The target was a bacterial thioredoxin peroxidase.

Target sequence: MSLLVGKKAPEFSLTAVVNGGEIVKDYSLAQFEGQKYVLLFFYPNDFSAVCPIEMHEFQANLAEFEKRNVQVIACSTDNDASHKAWLNLDKSEGGIKGITYPILADLNKTVSHNYHVLNGEWAYDEDGQLHAEGDRIALRGTFLIDRQGIVRYQSVNFFTVMRHVDDILREIDAWQYFEERGEVCPLNYVRS

Starting minibinder sequence: SLAAFLEEQELRLQRILKGLKGMSPEDQERVLENFLDLMGEEFPVAMRKERRRLRRMRLLPPQ

In silico complex, binder last:
């Protein structure tokens, strides 16, 4: 079941790397309920050629998310040591040094599965043994979760299609407009 | 193709090795195993060779 909009976001409690290198166990979605919106985005791989471009673009716009009371959180199926190593590497060398928002380590892939962004399929062969068809890593999924834990926006891009942060900010603005006023946000609305 | 895949993985590995500086040996091993595990299903023969190379460099434990 792939549609989450209008439903309670799947819970998570994962190891995260925060503040550019600090390991936090049991980093949960639930901590934000009643407090902040969450913009959860998934990405395929640490150390790839493309993923750091998006990571830095989210960081460059972090103040715009903060103005909207939105916590940005990244997630991949890499482990926390990999995230930390990637944070040691400078931007000019394809690293993510300087990223401060939390990066979740979904090592057992269950959160990526529950958000319906895990690529490939589990399958059984003729001998009854489980295998994967395709790489079991995260597609470029993006989810806006409101302060009651409800998903209000979702998108899923294939590995080769990067996200535009301005589009995400527009989706946030449209939802917050409705939440505040009870009216549908005008087309091409621009937040001051 | 296998050749394009291996070239991309070599570039990733070079980035990884630079990022390992200052990490504990245990964490370095976890990073390298993560790299190899995420790629192993598509090109298992190439990944077995890469694991052997990393073991000779003492970046992974003996088998």
């Amino acid at each position: 079941m792939s549609l989450l909009v209008g439903k309670k976001a799947p819970e998570f409690s994962l190891t995260a790397v925060v503040n550019g290198g600090e390991i936090v166990k049991d980093y949960s979605l639930a901590q934000f309920e009643g407090q902040k919106y969450v913009l959860l985005f998934f990405y395929p791989n640490d150390f790839s050629a493309v993923c750091p471009i998006e990571m830095h673009e989210f960081q460059a716009n972090l103040a715009e998310f903060e103005k909207r009371n939105v916590q940005v959180i990244a997630c991949s199926t890499d482990n926390d040591a990999s995230h930390k190593a990637w944070l040691n590497l400078d931007k000019s060398e394809g690293g993510i040094k300087g990223i401060t928002y939390p990066i979740l380590a979904d090592l057992n892939k269950t959160v990526s599965h529950n958000y319906h962004v895990l690529n490939g399929e589990w399958a059984y062969d003729e001998d009854g043994q489980l295998h994967a068809e395709g790489d079991r890593i995260a597609l470029r999924g993006t989810f806006l979760i409101d302060r009651q834990g409800i998903v209000r926006y979702q998108s899923v891009n294939f590995f080769t299609v990067m996200r535009h942060v301005d589009d995400i900010l527009r989706e946030i603005d449209a939802w917050q407009y409705f939440e505040e006023r009870g009216e549908v946000c005008p087309l091409n609305y621009v937040r001051s | 193709s296998l050749a394009a895949f291996l070239e991309e993985q070599e570039l990733r590995l070079q980035r990884i090795l630079k990022g390992l500086k200052g990490m504990s040996p245990e964490d370095q091993e976890r990073v390298l195993e993560n790299f190899l595990d995420l790629m192993g299903e598509e090109f298992p023969v190439a990944m077995r060779k890469e694991r052997r190379r990393l073991r000779r460099m003492r970046l992974l434990p003996p088998q």

All structures were modelled, and each binding outcome is a prediction drawn from them rather than a measurement.

## Mutant 1

Binder glutamine 14, a first-helix residue with no stable target contact, was changed to lysine. Predicted binding was essentially unchanged, and the starting design remained the baseline. The lysine also failed to engage the target, which probably explains why the added charge mattered little.

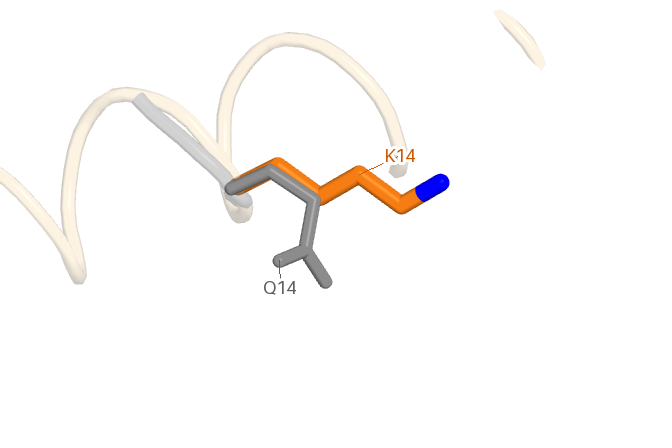
Glutamine 14 to lysine, with the old side chain gray and the new one orange; target residues, blue in close-ups, are too distant to appear here. In every panel, a dashed line is a polar contact in that particular model; only those that persist from model to model count as bonds in the text.

## Mutant 2

Arginine 15 to glutamate was combined with aspartate 27 to methionine. Binder Arg15 had hydrogen-bonded to the backbone of target Phe47 and rested against Phe47 and Leu89, while binder Asp27 only grazed target Ala81. The mutant was a far poorer predicted binder and was dropped. It could not be placed reliably on the target. Loss of the arginine's hydrogen bond and long packing surface is a plausible cause, although neither substitution was tested alone.

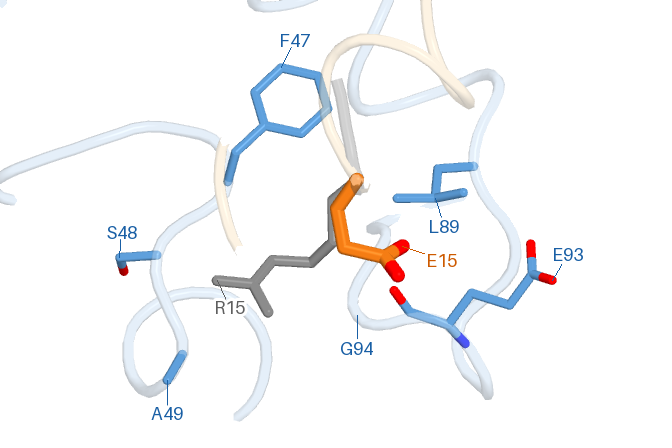
Arginine 15 to glutamate, superimposed on the baseline pose near target Phe47, Leu89 and Glu93.

## Mutant 3

In the binder's second helix, leucine 38 was changed to lysine. The leucine had made marginal contact with target Asn45, Asp78 and Ile137. This substitution was predicted to strengthen binding greatly, and the mutant became the baseline.

Lys38 formed a salt bridge with target Asp78, packed against it, and hydrogen-bonded to Asn45, Thr77 and the Pro44 backbone. The gain probably arose because its charged amine satisfied a cluster of polar groups to which leucine could offer nothing. Elsewhere, binder Glu41 paired with target Lys109, and binder Val45 and Arg48 reached target Gly134 and His131, respectively. Binder Arg12 lost contact with target Asp46 and Ser48.

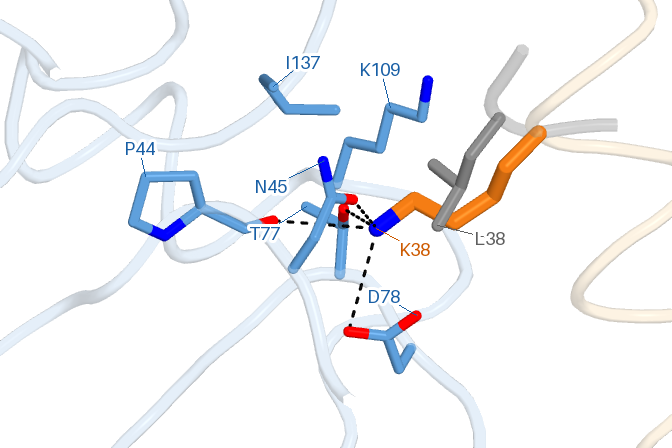
Leucine 38 to lysine among target Pro44, Asn45, Thr77 and Asp78.

## Mutant 4

Glutamate 10 to tyrosine was paired with lysine 38 to leucine. Binder Glu10 had no consistent partner, whereas Lys38 held the polar cluster around target Asp78. The pair was expected to reduce affinity and was not kept. Tyr10 found no partner either, and Leu38 merely brushed target Asn45 and Ile137. Given mutant 3, loss of the lysine's bonds was the likelier cause.

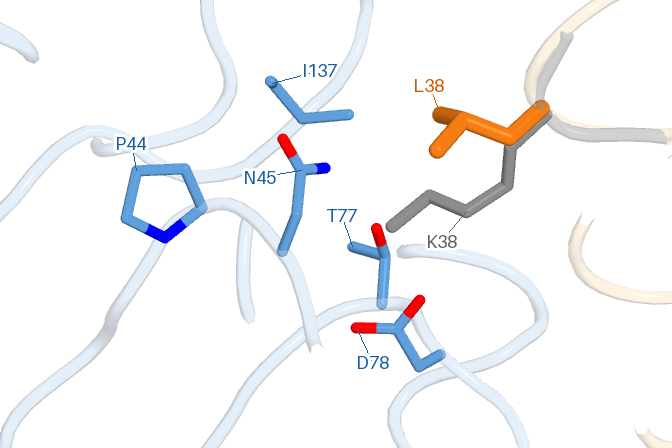
Lysine 38 to leucine beside target Asn45, Asp78 and Ile137.

## Mutant 5

Methionine 23, which lay against target Ala85 from the loop between the binder's first two helices, was changed to tyrosine. The result was a predicted loss, so methionine was retained. Tyr23 nevertheless packed against target Lys84, Ala85 and Asn88 and hydrogen-bonded to the Lys84 backbone. These added contacts did not explain the outcome.

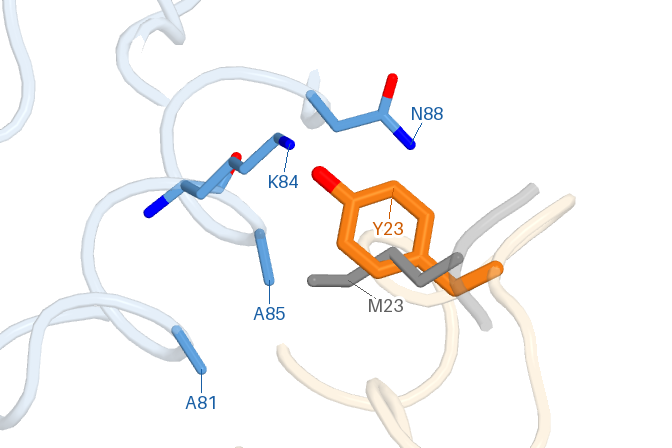
Methionine 23 to tyrosine near target Lys84, Ala85 and Asn88.

## Mutant 6

Lysine 38 to asparagine accompanied glutamate 42 to aspartate. Binder Lys38 had bonded to target Pro44, Asn45, Thr77 and Asp78, and binder Glu42 had sat against the similarly charged target Asp135. The mutant was expected to be a much weaker binder and was set aside.

Asn38 hydrogen-bonded only to target Lys109, while binder Asp42 skimmed target Gly134 and Asp135. Binder Val45 and Arg48 lost contacts, although Arg12 regained its earlier ones. Asparagine, being short and neutral, probably could not replace the lysine, but the share due to Asp42 was unresolved.

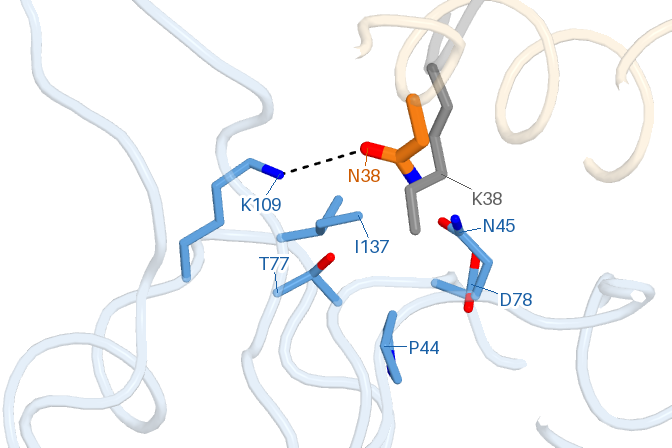
Lysine 38 to asparagine with target Asn45, Thr77, Asp78 and Lys109.

## Mutant 7

Valine 31 to alanine and glutamate 42 to glutamine were made together in the binder's second helix. The valine had touched Ala81, Ser82 and Ala85 on a target helix, and the glutamate had adjoined target Asp135. This combination was expected to enhance affinity, and both substitutions entered the baseline.

Ala31 touched only target Ala81, Gln42 stayed against target Asp135, and binder Asp27 gained a salt bridge to target Lys84. Glutamine may have relieved charge repulsion while preserving reach, or alanine may have let the helices settle differently; the two effects were not separated.

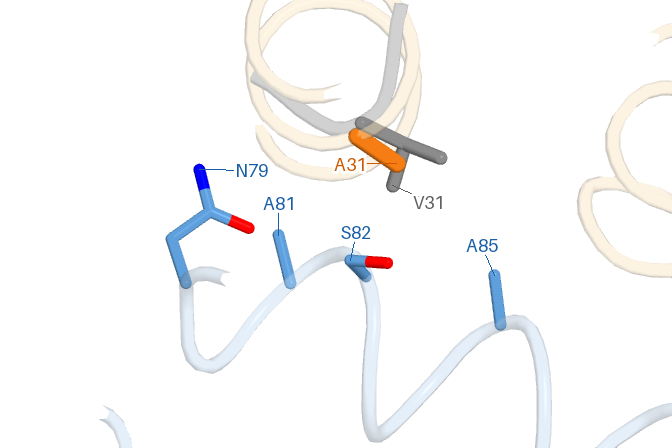
Valine 31 to alanine opposite target Ala81, Ser82 and Ala85.

## Mutant 8

Proline 25, early in the binder's second helix and without a lasting target contact, was changed to arginine. Predicted affinity stayed about level, and the baseline stood. Arg25 likewise remained clear of the target, consistent with a position outside the interface.

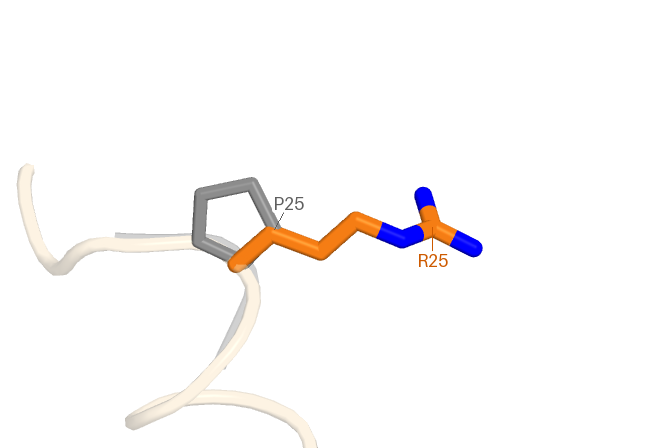
Proline 25 to arginine, with no target residue near enough to show.

## Mutant 9

Phenylalanine 43, a binder loop residue that made no persistent contact with the target, was changed to asparagine. The mutant was a better predicted binder and became the baseline. Asn43 did not engage the target either. However, neighbouring Gln42 gained a hydrogen bond to target Asp135, while binder Val45 and Arg48 released target His131, Ala132 and Gly134. The benefit was presumably indirect, perhaps from a rearranged loop that positioned Gln42 better.

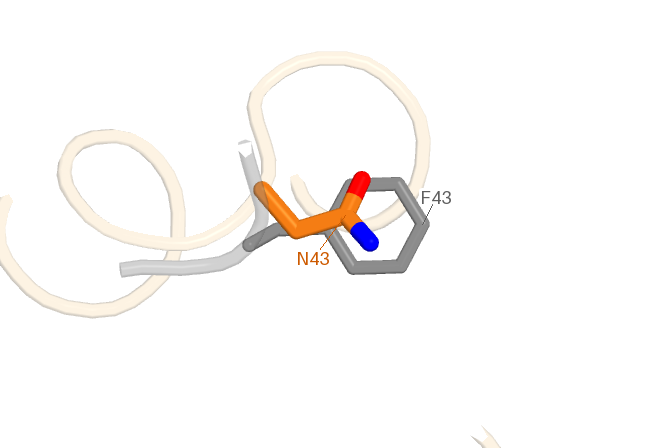
Phenylalanine 43 to asparagine, with no target residue in range.

## Mutant 10

Arginine 12, which rested on target Asn45 and Phe47 from the binder's first helix, was changed to lysine. Little change in binding was predicted, and arginine was kept. Lys12 retained only the Phe47 contact, and hydrogen bonds from binder Lys21 to target Asn88 and from binder Lys38 to target Pro44 disappeared. Another long, positive side chain against Phe47 apparently sufficed.

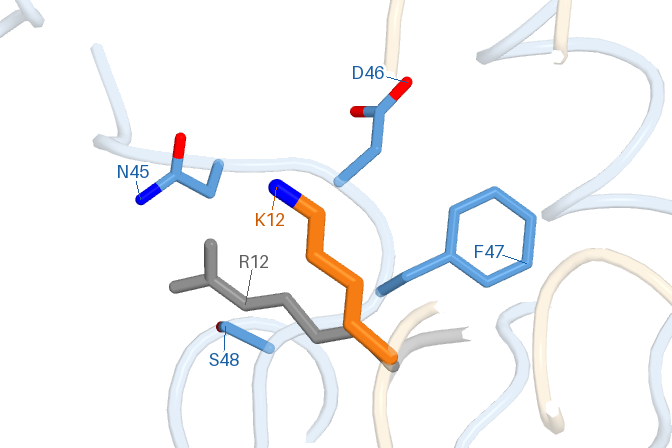
Arginine 12 to lysine beside target Asn45, Asp46, Phe47 and Ser48.

## Mutant 11

Lysine 21, a binder loop residue whose backbone hydrogen-bonded to target Asn88, was changed to aspartate. Expected affinity was much the same, leaving the baseline in place. Asp21 kept only a glancing contact with Asn88, suggesting that neither the bond nor the positive charge contributed much.

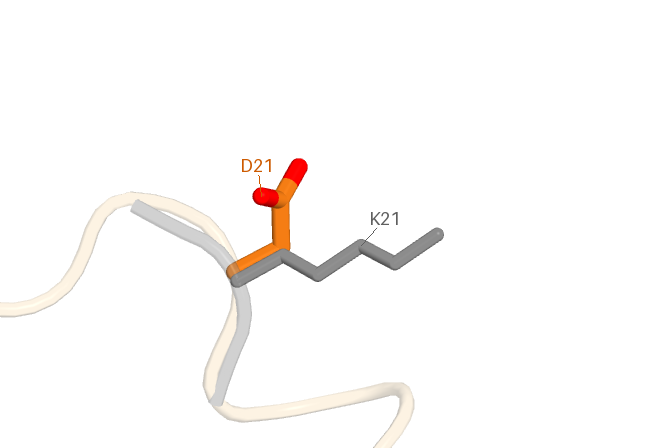
Lysine 21 to aspartate, with no target residue close enough to draw.

## Mutant 12

Glycine 19 to alanine was combined with lysine 38 to leucine. The backbone of binder Gly19 had hydrogen-bonded to target Asn88, and the lysine had occupied the site around target Asp78. Together they were predicted to weaken binding, and neither was carried forward.

Ala19 kept the backbone bond and added packing against target Phe47, Ala85 and Leu89, but binder Arg15 and Lys18 lost their hold on Leu89. Binder Leu38 touched only target Asn45. The missing lysine again offered the simplest explanation, leaving the alanine's own effect uncertain.

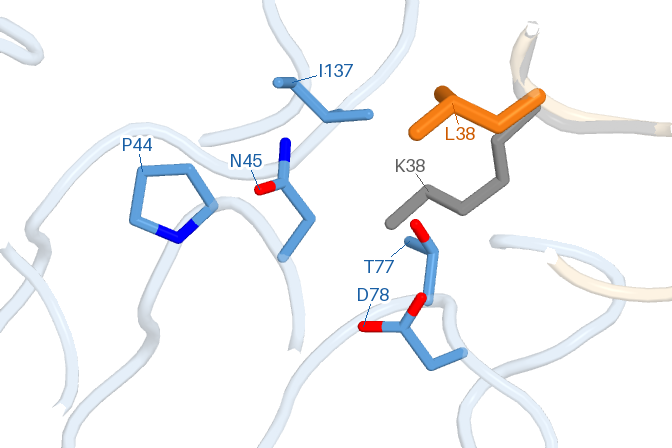
Lysine 38 to leucine near target Pro44, Asn45, Thr77 and Asp78.

## Mutant 13

Lysine 18 to tyrosine and glycine 19 to histidine altered adjacent positions in the binder's first helix. The lysine had packed against target Leu89 and formed a salt bridge with Glu93, while the glycine backbone bonded to target Asn88. A large predicted loss followed, and the baseline was retained. No dependable bound arrangement emerged. Two bulky rings may have crowded this closely fitting surface, and the salt bridge was no longer possible, but neither substitution could be singled out.

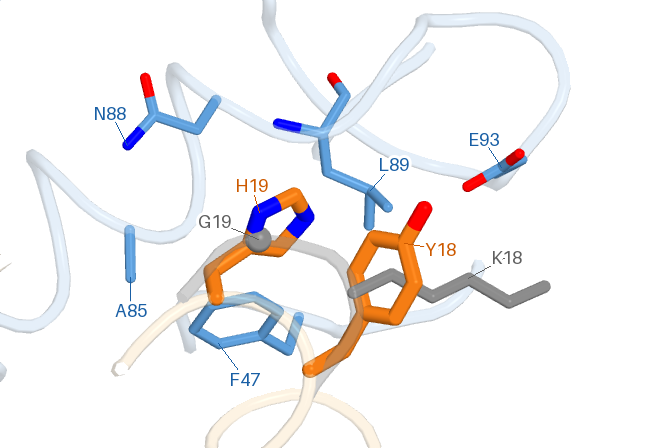
Glycine 19 to histidine and lysine 18 to tyrosine with target Phe47, Asn88, Leu89 and Glu93.

## Mutant 14

Arginine 30 to lysine was paired with glutamate 41 to alanine. Binder Arg30 had a salt bridge to target Asp80, packing with Ala81 and a bond from its backbone to Asn79; binder Glu41 paired with target Lys109. The mutant was predicted to bind about as well as the baseline and was not adopted.

Lys30 preserved the arginine's interactions. The Lys109 salt bridge vanished, as did the hydrogen bond between binder Gln42 and target Asp135. Both were either minor or offset by new packing against target Thr77 and Asn79.

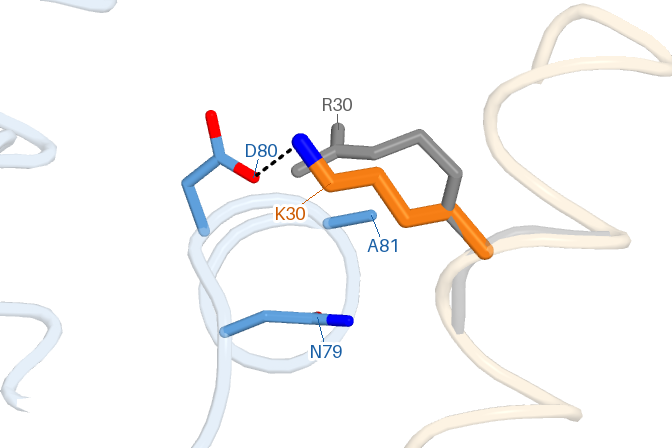
Arginine 30 to lysine beside target Asn79, Asp80 and Ala81.

## Mutant 15

Arginine 30 to lysine was next combined with asparagine 34 to arginine. Binder Arg30 had engaged target Asn79, Asp80 and Ala81. Binder Asn34 had nestled against target Asp78, Asn79 and Ser82, hydrogen-bonding to Asp78 and the Asn79 backbone. The pair was expected to reduce affinity sharply and was discarded. Its placement on the target was uncertain. Because Lys30 was tolerated in mutant 14, Arg34 was the likelier cause, perhaps being too long for a site that fitted a compact amide.

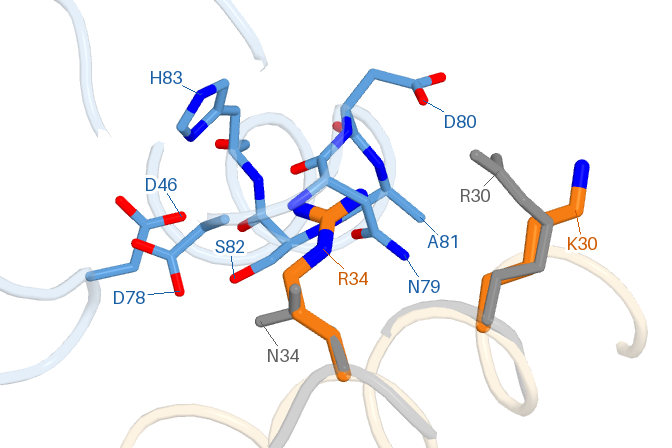
Asparagine 34 to arginine and arginine 30 to lysine, overlaid on the baseline pose near target Asp78, Asn79, Asp80 and Ser82.

## Mutant 16

Alanine 3 to proline accompanied glutamate 10 to tyrosine, both at positions in the binder's first helix that lacked stable target contacts. This mutant was a much poorer predicted binder and was not kept. Neither new residue engaged the target, and binder Arg12 gained a hydrogen bond to the target Asp46 backbone, so contacts did not account for the loss. Proline may have disturbed the helix, although a cost from Tyr10, also present in mutant 4, could not be excluded.

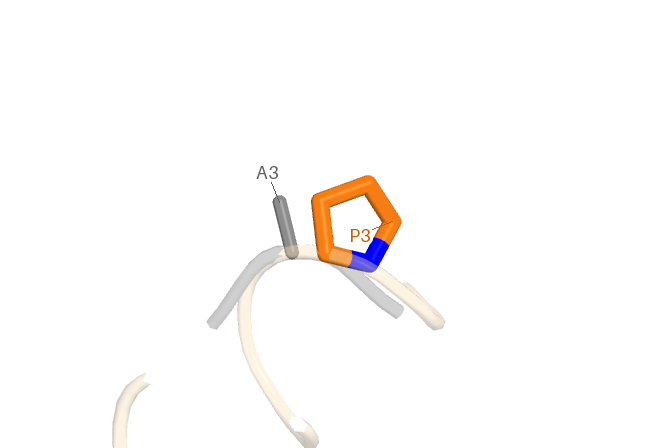
Alanine 3 to proline, with no target residue nearby.

## Final design and target preferences

The best predicted binder was mutant 9, which ranked far above the start. It carried valine 31 to alanine, leucine 38 to lysine, glutamate 42 to glutamine and phenylalanine 43 to asparagine, and its interface was modelled with confidence.

Final sequence: SLAAFLEEQELRLQRILKGLKGMSPEDQERALENFLDKMGEQNPVAMRKERRRLRRMRLLPPQ

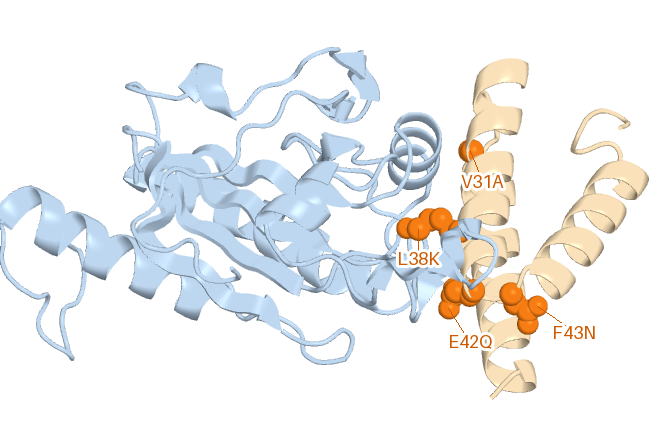
The final complex, with the target pale blue, the binder pale orange and side chains differing from the start as orange spheres.

The predictions most clearly favored lysine at binder position 38, reaching target Asp78 and its polar neighbours. Paired substitutions also pointed to a compact asparagine at binder position 34. On the binder's first helix, the favored pattern was long, positive side chains at 12, 15 and 18, with hydrophobic Ile16 and a small residue at 19, facing target Phe47, Asn88, Leu89 and Glu93. Either arginine or lysine served at binder position 30, opposite target Asp80. In the binder, Ala31 and neutral Gln42 were favored as a pair, and asparagine was preferred to phenylalanine at 43.

The predictions argued against leucine at binder position 38 and tyrosine at 23. With less certainty, because these came only in pairs, they also disfavored asparagine at 38, arginine at 34, glutamate at 15, bulky rings at 18 and 19, and proline within the first helix.